Researcher: The binder covers a helical stretch of the target and the loops beside it. That target is a response regulator transcription factor from an unclassified Phenylobacterium, possibly just one domain of it.

Target sequence: MSNPRPSRPTVIVVDDDDGLRTALRYSLEIEGFNVVTCASGESLLKLALPQTSACLVVDQVLPGISGIDALEVLRERQVDLPAIVITSSPDARLRARTRLADAYLIEKPLLNDLLTRAIRSLLFPSGGPARASANA

Starting design, a 63-residue minibinder: QTDPELLIEVIEKFMEFFGQYVRLLKRGGGSDNYERQLINKVSQLSILARVMKKLIERIKAAQ

Predicted complex (target, then binder):
Amino acid sequence: MSNPRPSRPTVIVVDDDDGLRTALRYSLEIEGFNVVTCASGESLLKLALPQTSACLVVDQVLPGISGIDALEVLRERQVDLPAIVITSSPDARLRARTRLADAYLIEKPLLNDLLTRAIRSLLFPSGGPARASANA
Amino acid sequence: QTDPELLIEVIEKFMEFFGQYVRLLKRGGGSDNYERQLINKVSQLSILARVMKKLIERIKAAQ
Repeated sequence: MSNPRPSRPTVIVVDDDDGLRTALRYSLEIEGFNVVTCASGESLLKLALPQTSACLVVDQVLPGISGIDALEVLRERQVDLPAIVITSSPDARLRARTRLADAYLIEKPLLNDLLTRAIRSLLFPSGGPARASANA
Repeated sequence: QTDPELLIEVIEKFMEFFGQYVRLLKRGGGSDNYERQLINKVSQLSILARVMKKLIERIKAAQ
């Protein structure tokens, strides 16, 4: 049987700001992603997540548990999906926690296509530097 | 949904943004959340503008 078109990768966006969450959905959908949105970390933790071909994009400041708290819970549950934490106030502690959770950190405001490029790089690695985090 | 129909929908969201932004300004900077909300609005504006630009480019390329 012939394989039809490959399924779209999924981006799960967690942000409690309705306007920004909606803008991100439109942006990522026109880039060809399937987009799932949550307004809280608690909702993320209840979601049935894909095992592959997905990326987490999680705002740090949320009502209830923080983005990094939610991501750490997912890592404890053996969810190893690529992840990006977004924050307007990065600090050394948050940088350390995101690195330990095997995630990237992007600073708001989101003024350019850095987020989309990071998502693509995580979902479609094309033979970039092998184990760069292990050697650095 | 066609690209022109989607562009109209996105333009409507862009117009809603300005109403949201004016309401945020009228509430003033009396809360610890104010700066974070402004940064979110800047992000929202930037993203919506890039979506509109990309849709216009796609519509032009299809002609």

How do they meet?

Modeller: The binder's second helix runs along the target's helical surface from Gly19 to Glu31 and reaches target loops at Asp17, Val61, Ser88 and Lys108 to Asn112. Its first helix rests against target Tyr26. All structures and binding outcomes here are computed predictions, not measurements.

Researcher: What happens when binder glutamine 44, in the second helix, goes to isoleucine?

Modeller: Computed binding goes up, and this variant becomes the running best. Both side chains lie against target Gly19 and Leu20, a nonpolar patch that probably suits a hydrocarbon better than an amide. Binder Phe17 also gains contact with Gly19, while binder Asn40 and Ser43 lose touch with Leu20.

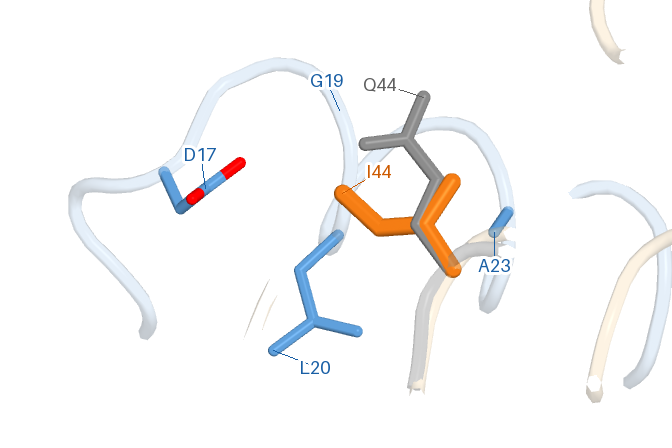
Glutamine 44 to isoleucine, with the old side chain gray, the new one orange and target Asp17, Gly19, Leu20 and Ala23 blue. Here and below, any dashes link polar atoms that lie close in one sampled model; the description keeps to bonds found in a majority of the models.

Researcher: And that isoleucine 44 to valine?

Modeller: Computed binding holds steady, so Ile44 stays. Valine still covers target Gly19 and Leu20, while binder Asn40 regains Leu20 and Phe17 reaches target Thr22. Either branched, nonpolar side chain seems to serve.

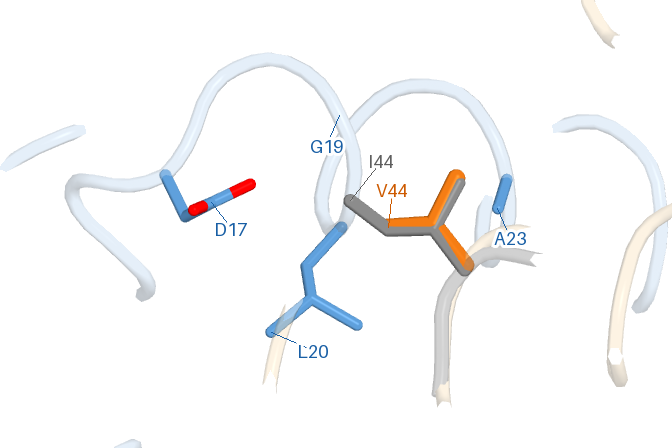
Isoleucine 44 to valine, beside target Gly19 and Leu20.

Researcher: In the first helix, what about glutamate 16 to tyrosine?

Modeller: Computed binding goes down sharply. The glutamate has no stable contact with the target, whereas the tyrosine meets target Leu111, and binder Glu9 stops resting against target Tyr26. The new contact may come at the price of a shifted fit.

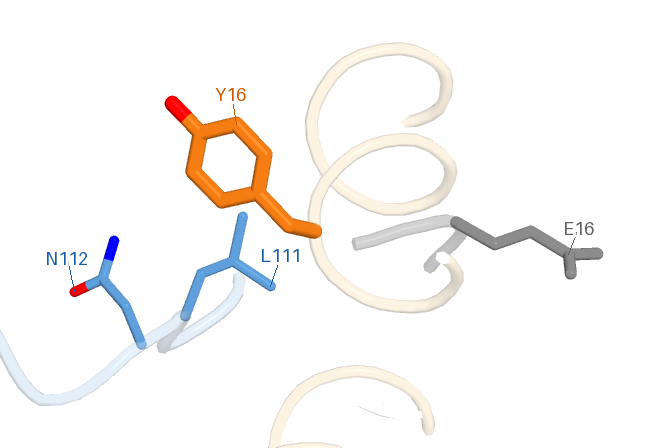
Glutamate 16 to tyrosine near target Leu111 and Asn112, with the old binder overlaid on the new pose.

Researcher: Suppose arginine 50 goes to methionine and leucine 55 to glycine, both in the second helix.

Modeller: The pair takes computed binding far down. Methionine keeps contact with target Asn112 but cannot make the arginine's hydrogen bonds to the backbone of Leu110, Leu111 and Asn112. Glycine gives up the leucine's contact with target Ile30 and may loosen the helix. Binder Leu6 and Glu9 also leave target Tyr26. A new salt bridge from binder Lys26 to target Glu107 and a hydrogen bond from binder Ser46 to the Asn112 backbone do not compensate. This variant alone cannot divide the blame.

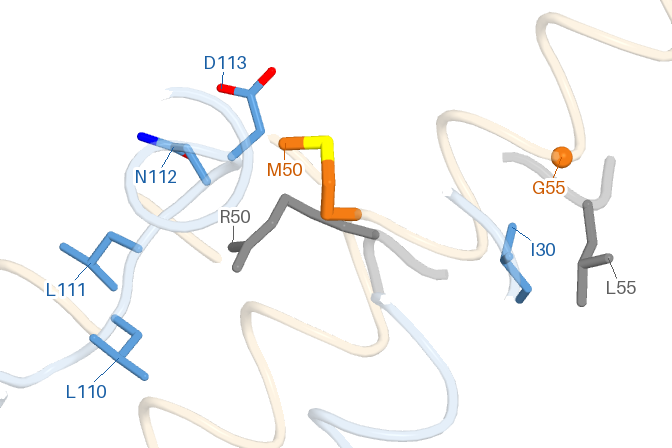
Arginine 50 to methionine and leucine 55 to glycine, with target Ile30 and Leu110 to Asp113.

Researcher: What if glutamate 16 to tyrosine comes with alanine 49 to phenylalanine, in the second helix?

Modeller: Computed binding is about level with the running best, and neither substitution is kept. Neither position contacts the target consistently, before or after. Phe49 apparently offsets the cost of Tyr16, which here does not reach target Leu111, but the contacts don't show how.

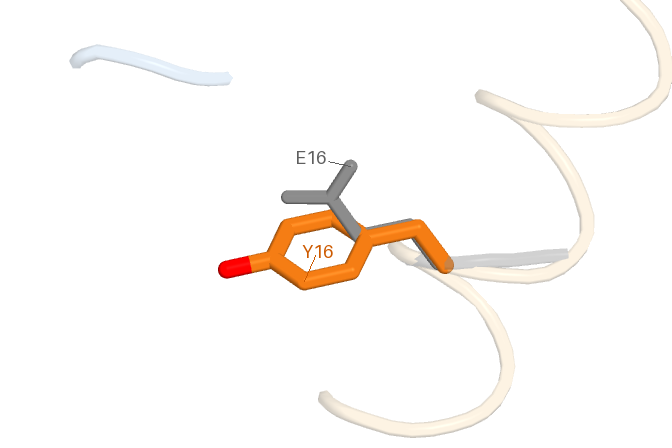
Glutamate 16 to tyrosine, with no target residue near enough to draw.

Researcher: How about glutamate 9 to glycine in the first helix, with arginine 58 to tyrosine in the second?

Modeller: Down goes computed binding, by a wide margin. Glycine loses the glutamate's hydrogen bond and side-chain contact with target Tyr26, and binder Leu6 leaves that ring too. Arg58 leans on target Ile30, while Tyr58 hydrogen-bonds to its backbone. Along the target loop, binder Ile47 loses Leu110, Ser46 moves its backbone hydrogen bond from Leu111 to Asn112, and Arg50 picks up Asp113. A destabilized first helix is plausible, but either substitution could contribute.

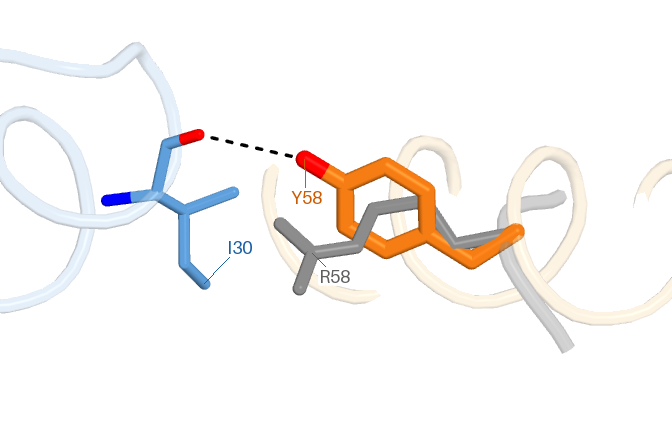
Arginine 58 to tyrosine, next to target Ile30.

Researcher: And arginine 58 to lysine?

Modeller: That leaves computed binding essentially unchanged. Lysine lies against target Ile30 as arginine does, so a long, flexible, positive side chain of either kind appears adequate. Arg58 remains.

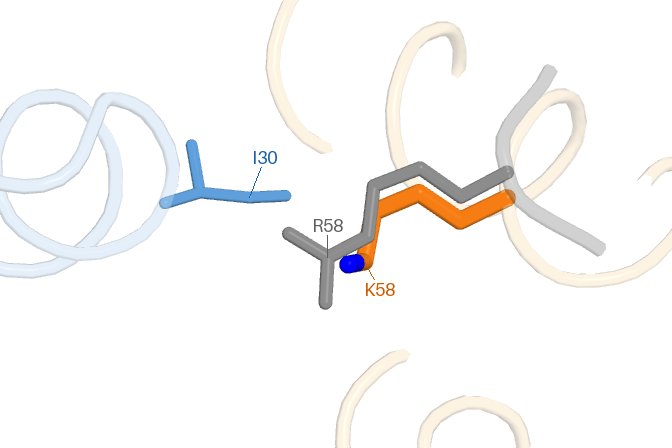
Arginine 58 to lysine, alongside target Ile30.

Researcher: What does arginine 50 to methionine do alone?

Modeller: Computed binding hardly moves, and the substitution is not adopted. The arginine's hydrogen bonds to the target loop vanish, but methionine still touches Asn112, and binder Ser46 switches its backbone partner from Leu111 to Asn112. Those arginine bonds look dispensable, which suggests that the earlier drop comes from Gly55, alone or in combination with Met50.

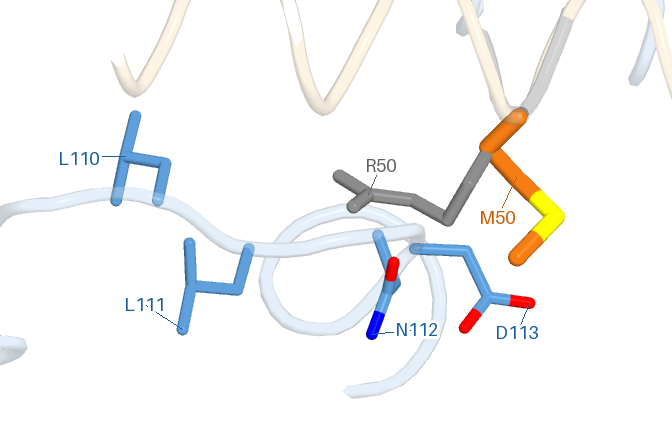
Arginine 50 to methionine, by target Leu110, Leu111, Asn112 and Asp113.

Researcher: Then leucine 55 to phenylalanine?

Modeller: With this variant, computed binding goes down. The ring touches target Ile30 as leucine does, but binder Leu6 and Lys13 lose target Tyr26. The extra bulk may displace the first helix. Taken with the glycine variant, this hints that leucine is a suitable size here.

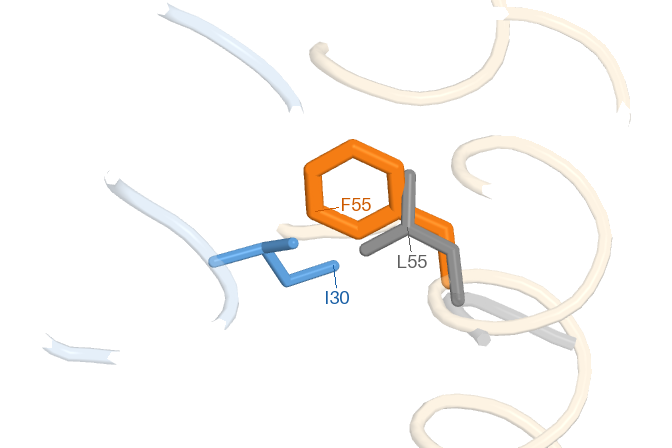
Leucine 55 to phenylalanine, near target Ile30.

Researcher: Back in the first helix, how does phenylalanine 17 to arginine fare?

Modeller: Computed binding goes down steeply. Phenylalanine covers target Gly19, whereas arginine finds no lasting partner. Binder Leu6 and Glu9 come away from target Tyr26, although Arg50 gains target Asp113. Glycine leaves a flat surface that a ring can lie against, and a flexible, charged chain is probably a poor replacement.

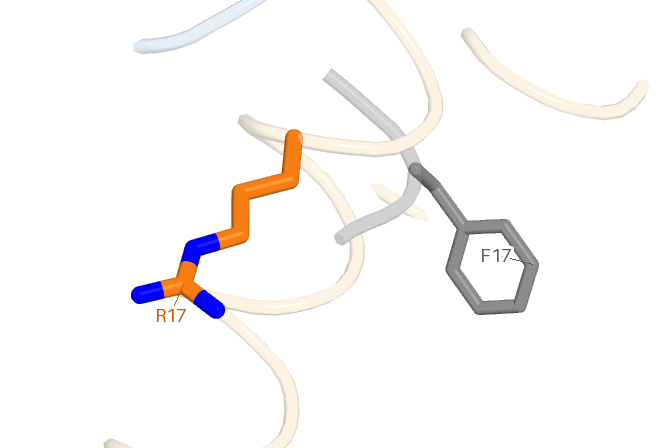
Phenylalanine 17 to arginine, with the old binder overlaid on the new pose and no target residue within drawing range.

Researcher: What about phenylalanine 17 to tyrosine, together with glutamate 35 to lysine in the second helix?

Modeller: Computed binding goes up, and both substitutions join Ile44 in the running best. Tyrosine keeps a ring against target Gly19, while position 35 has no stable target contact with either charge. The contacts don't explain the gain, and neither substitution can be credited alone.

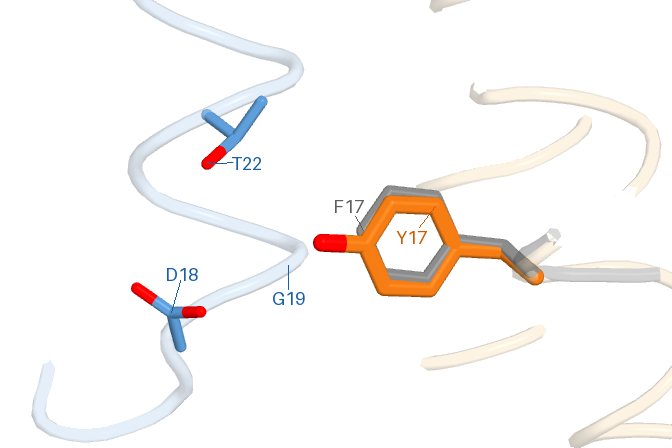
Phenylalanine 17 to tyrosine, with target Asp18, Gly19 and Thr22.

Researcher: From there, serine 46 to alanine, in the second helix?

Modeller: There is no real change in computed binding, so Ser46 stays. Alanine loses the hydrogen bond to the backbone of target Leu111 but still touches that residue. A small side chain that fits may be enough.

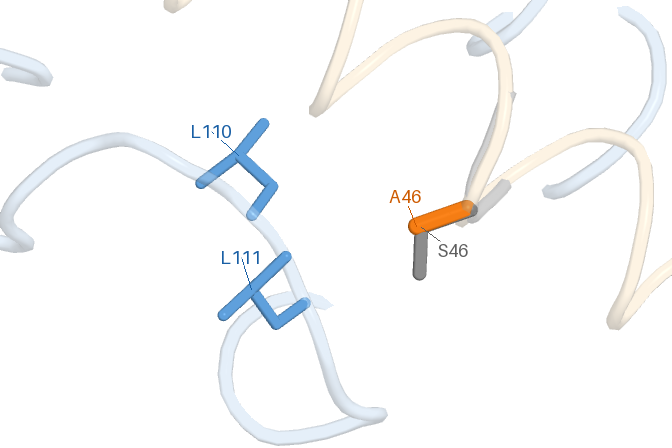
Serine 46 to alanine, beside target Leu110 and Leu111.

Researcher: Valine 10 to isoleucine, in the first helix?

Modeller: Computed binding comes out much the same. Both branched side chains sit against target Tyr26, and the extra carbon seems to add nothing. Val10 is retained.

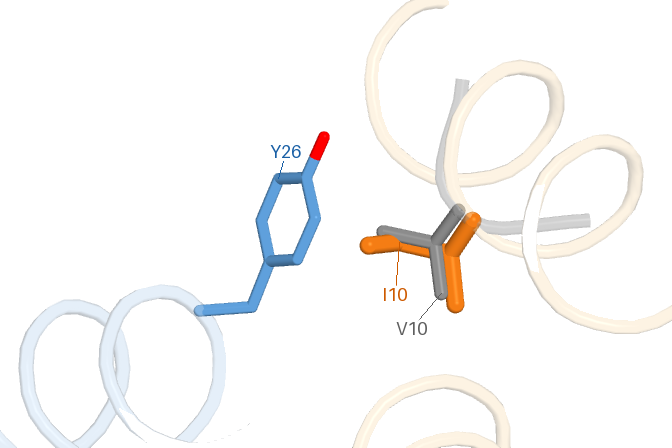
Valine 10 to isoleucine, against target Tyr26.

Researcher: And its neighbor, glutamate 9 to aspartate?

Modeller: The variant matches the running best in computed binding and is not carried forward. The shorter aspartate only grazes target Tyr26 and loses the hydrogen bond. That bond therefore seems unlikely, by itself, to explain the large drop in the variant containing Gly9.

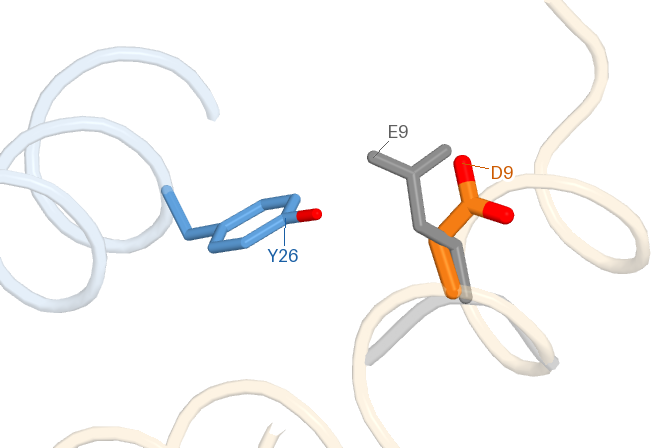
Glutamate 9 to aspartate, near target Tyr26.

Researcher: What does tyrosine 21 to phenylalanine do, farther along that helix?

Modeller: It makes little difference to computed binding. Neither ring has a persistent target contact, so removing the hydroxyl presumably leaves the interface undisturbed. Tyr21 stays.

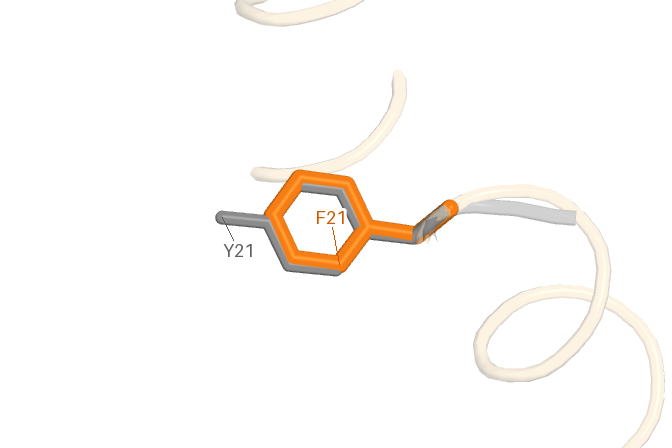
Tyrosine 21 to phenylalanine, with no target residue close enough to show.

Researcher: In the second helix, isoleucine 39 to valine?

Modeller: Computed binding stays about where it is, and so does Ile39. Valine reaches the same target residues, Ser88, Lys108 and Pro109, which suggests that this spot among the loops accepts a slightly smaller nonpolar group.

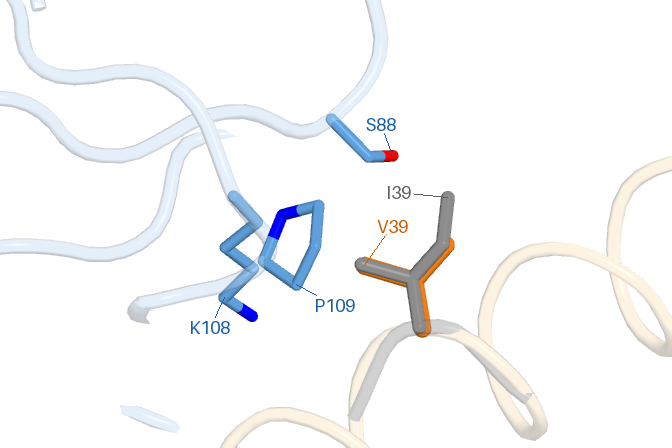
Isoleucine 39 to valine, among target Ser88, Lys108 and Pro109.

Researcher: Suppose glutamate 9 to aspartate is paired with leucine 48 to methionine, in the second helix.

Modeller: Together they send computed binding down. Asp9 again only brushes target Tyr26. Leu48 touches target Ala23, and methionine extends that contact to Tyr26. Since Asp9 alone is neutral, the cost probably comes from Met48 or from the pairing. The longer chain may crowd the tyrosine.

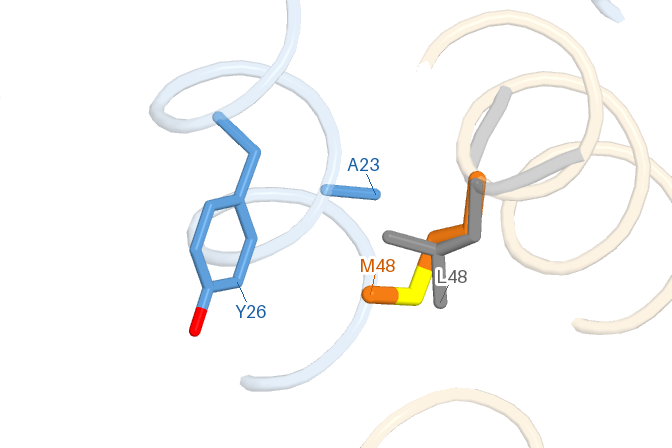
Leucine 48 to methionine, with target Ala23 and Tyr26.

Researcher: How about glutamine 20 to lysine, in the first helix?

Modeller: Computed binding is about the same, and Gln20 is kept. Neither side chain settles against the target, so the added charge apparently has little to act on.

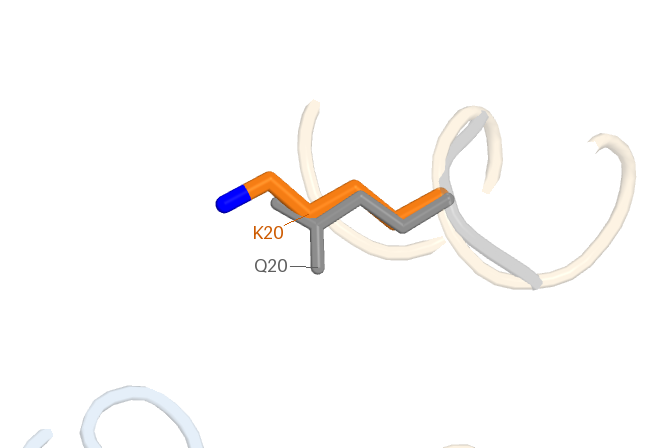
Glutamine 20 to lysine, with no target residue near enough to appear.

Researcher: And serine 43 to glycine, in the second helix?

Modeller: No clear shift in computed binding follows, so Ser43 remains. Serine touches target Leu110 and hydrogen-bonds to its backbone, whereas glycine only skims Pro109 and Leu110. Binder Val42 also loses Pro109. The rest of the interface seems able to absorb these losses.

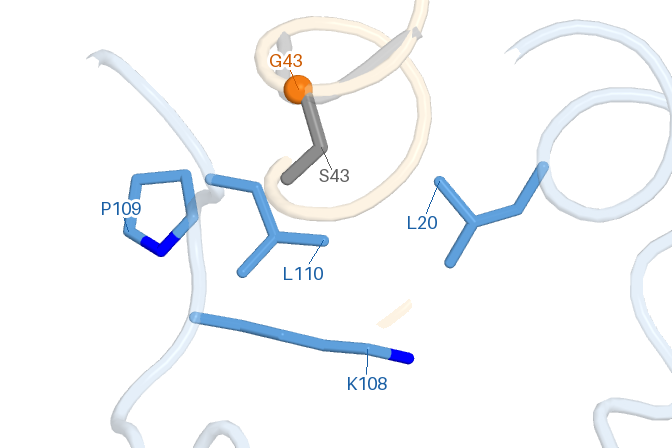
Serine 43 to glycine, with target Leu20, Lys108, Pro109 and Leu110.

Researcher: Which design comes out best overall?

Modeller: The one combining glutamine 44 to isoleucine, phenylalanine 17 to tyrosine and glutamate 35 to lysine. Its computed binding is far above that of the start, and its interface is predicted with confidence.

Final design: QTDPELLIEVIEKFMEYFGQYVRLLKRGGGSDNYKRQLINKVSILSILARVMKKLIERIKAAQ

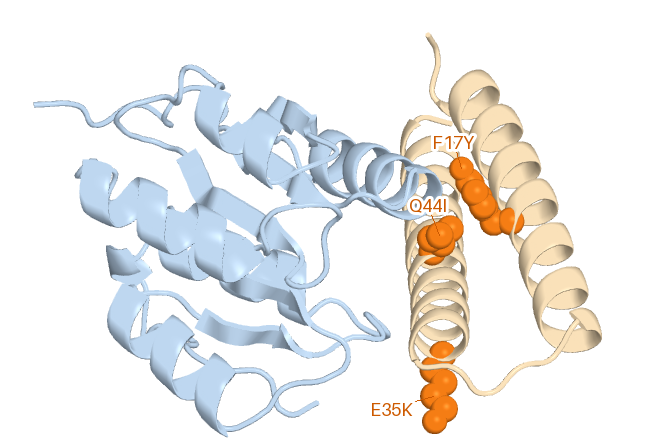
The whole final complex, with the target pale blue, the binder pale orange and the side chains that differ from the start as orange spheres.

Researcher: So what does this target want from a binder?

Modeller: The predictions favor nonpolar cover for target Gly19 and Leu20: isoleucine or valine at binder position 44 and an aromatic ring at 17, with Tyr17 and Lys35 supported only as a pair. They favor leucine at 48, by target Ala23, and at 55, near target Ile30. They also favor keeping binder Leu6, Glu9, Val10 and Lys13 around target Tyr26. Every variant with lower computed binding loses some contact there, though the loss at position 9 alone is tolerated with aspartate.

Along the target loops, isoleucine or valine suits binder position 39, and the hydrogen bonds from Ser43, Ser46 and Arg50 each appear dispensable when removed singly. Other contacts persist but are never tested by substitution: binder Asn40 bonding to target Asp17 and Lys108, Ile47 against target Ala23, Leu24 and Leu110, Val51 against target Ser27 and Ile30, and the salt bridge from Lys54 to target Glu31.

In the binder, the predictions argue against arginine at 17, tyrosine at 16 on its own and phenylalanine at 55. They also warrant caution with Gly9, Tyr58, Gly55 and Met48, each seen only in a pair that lowers computed binding.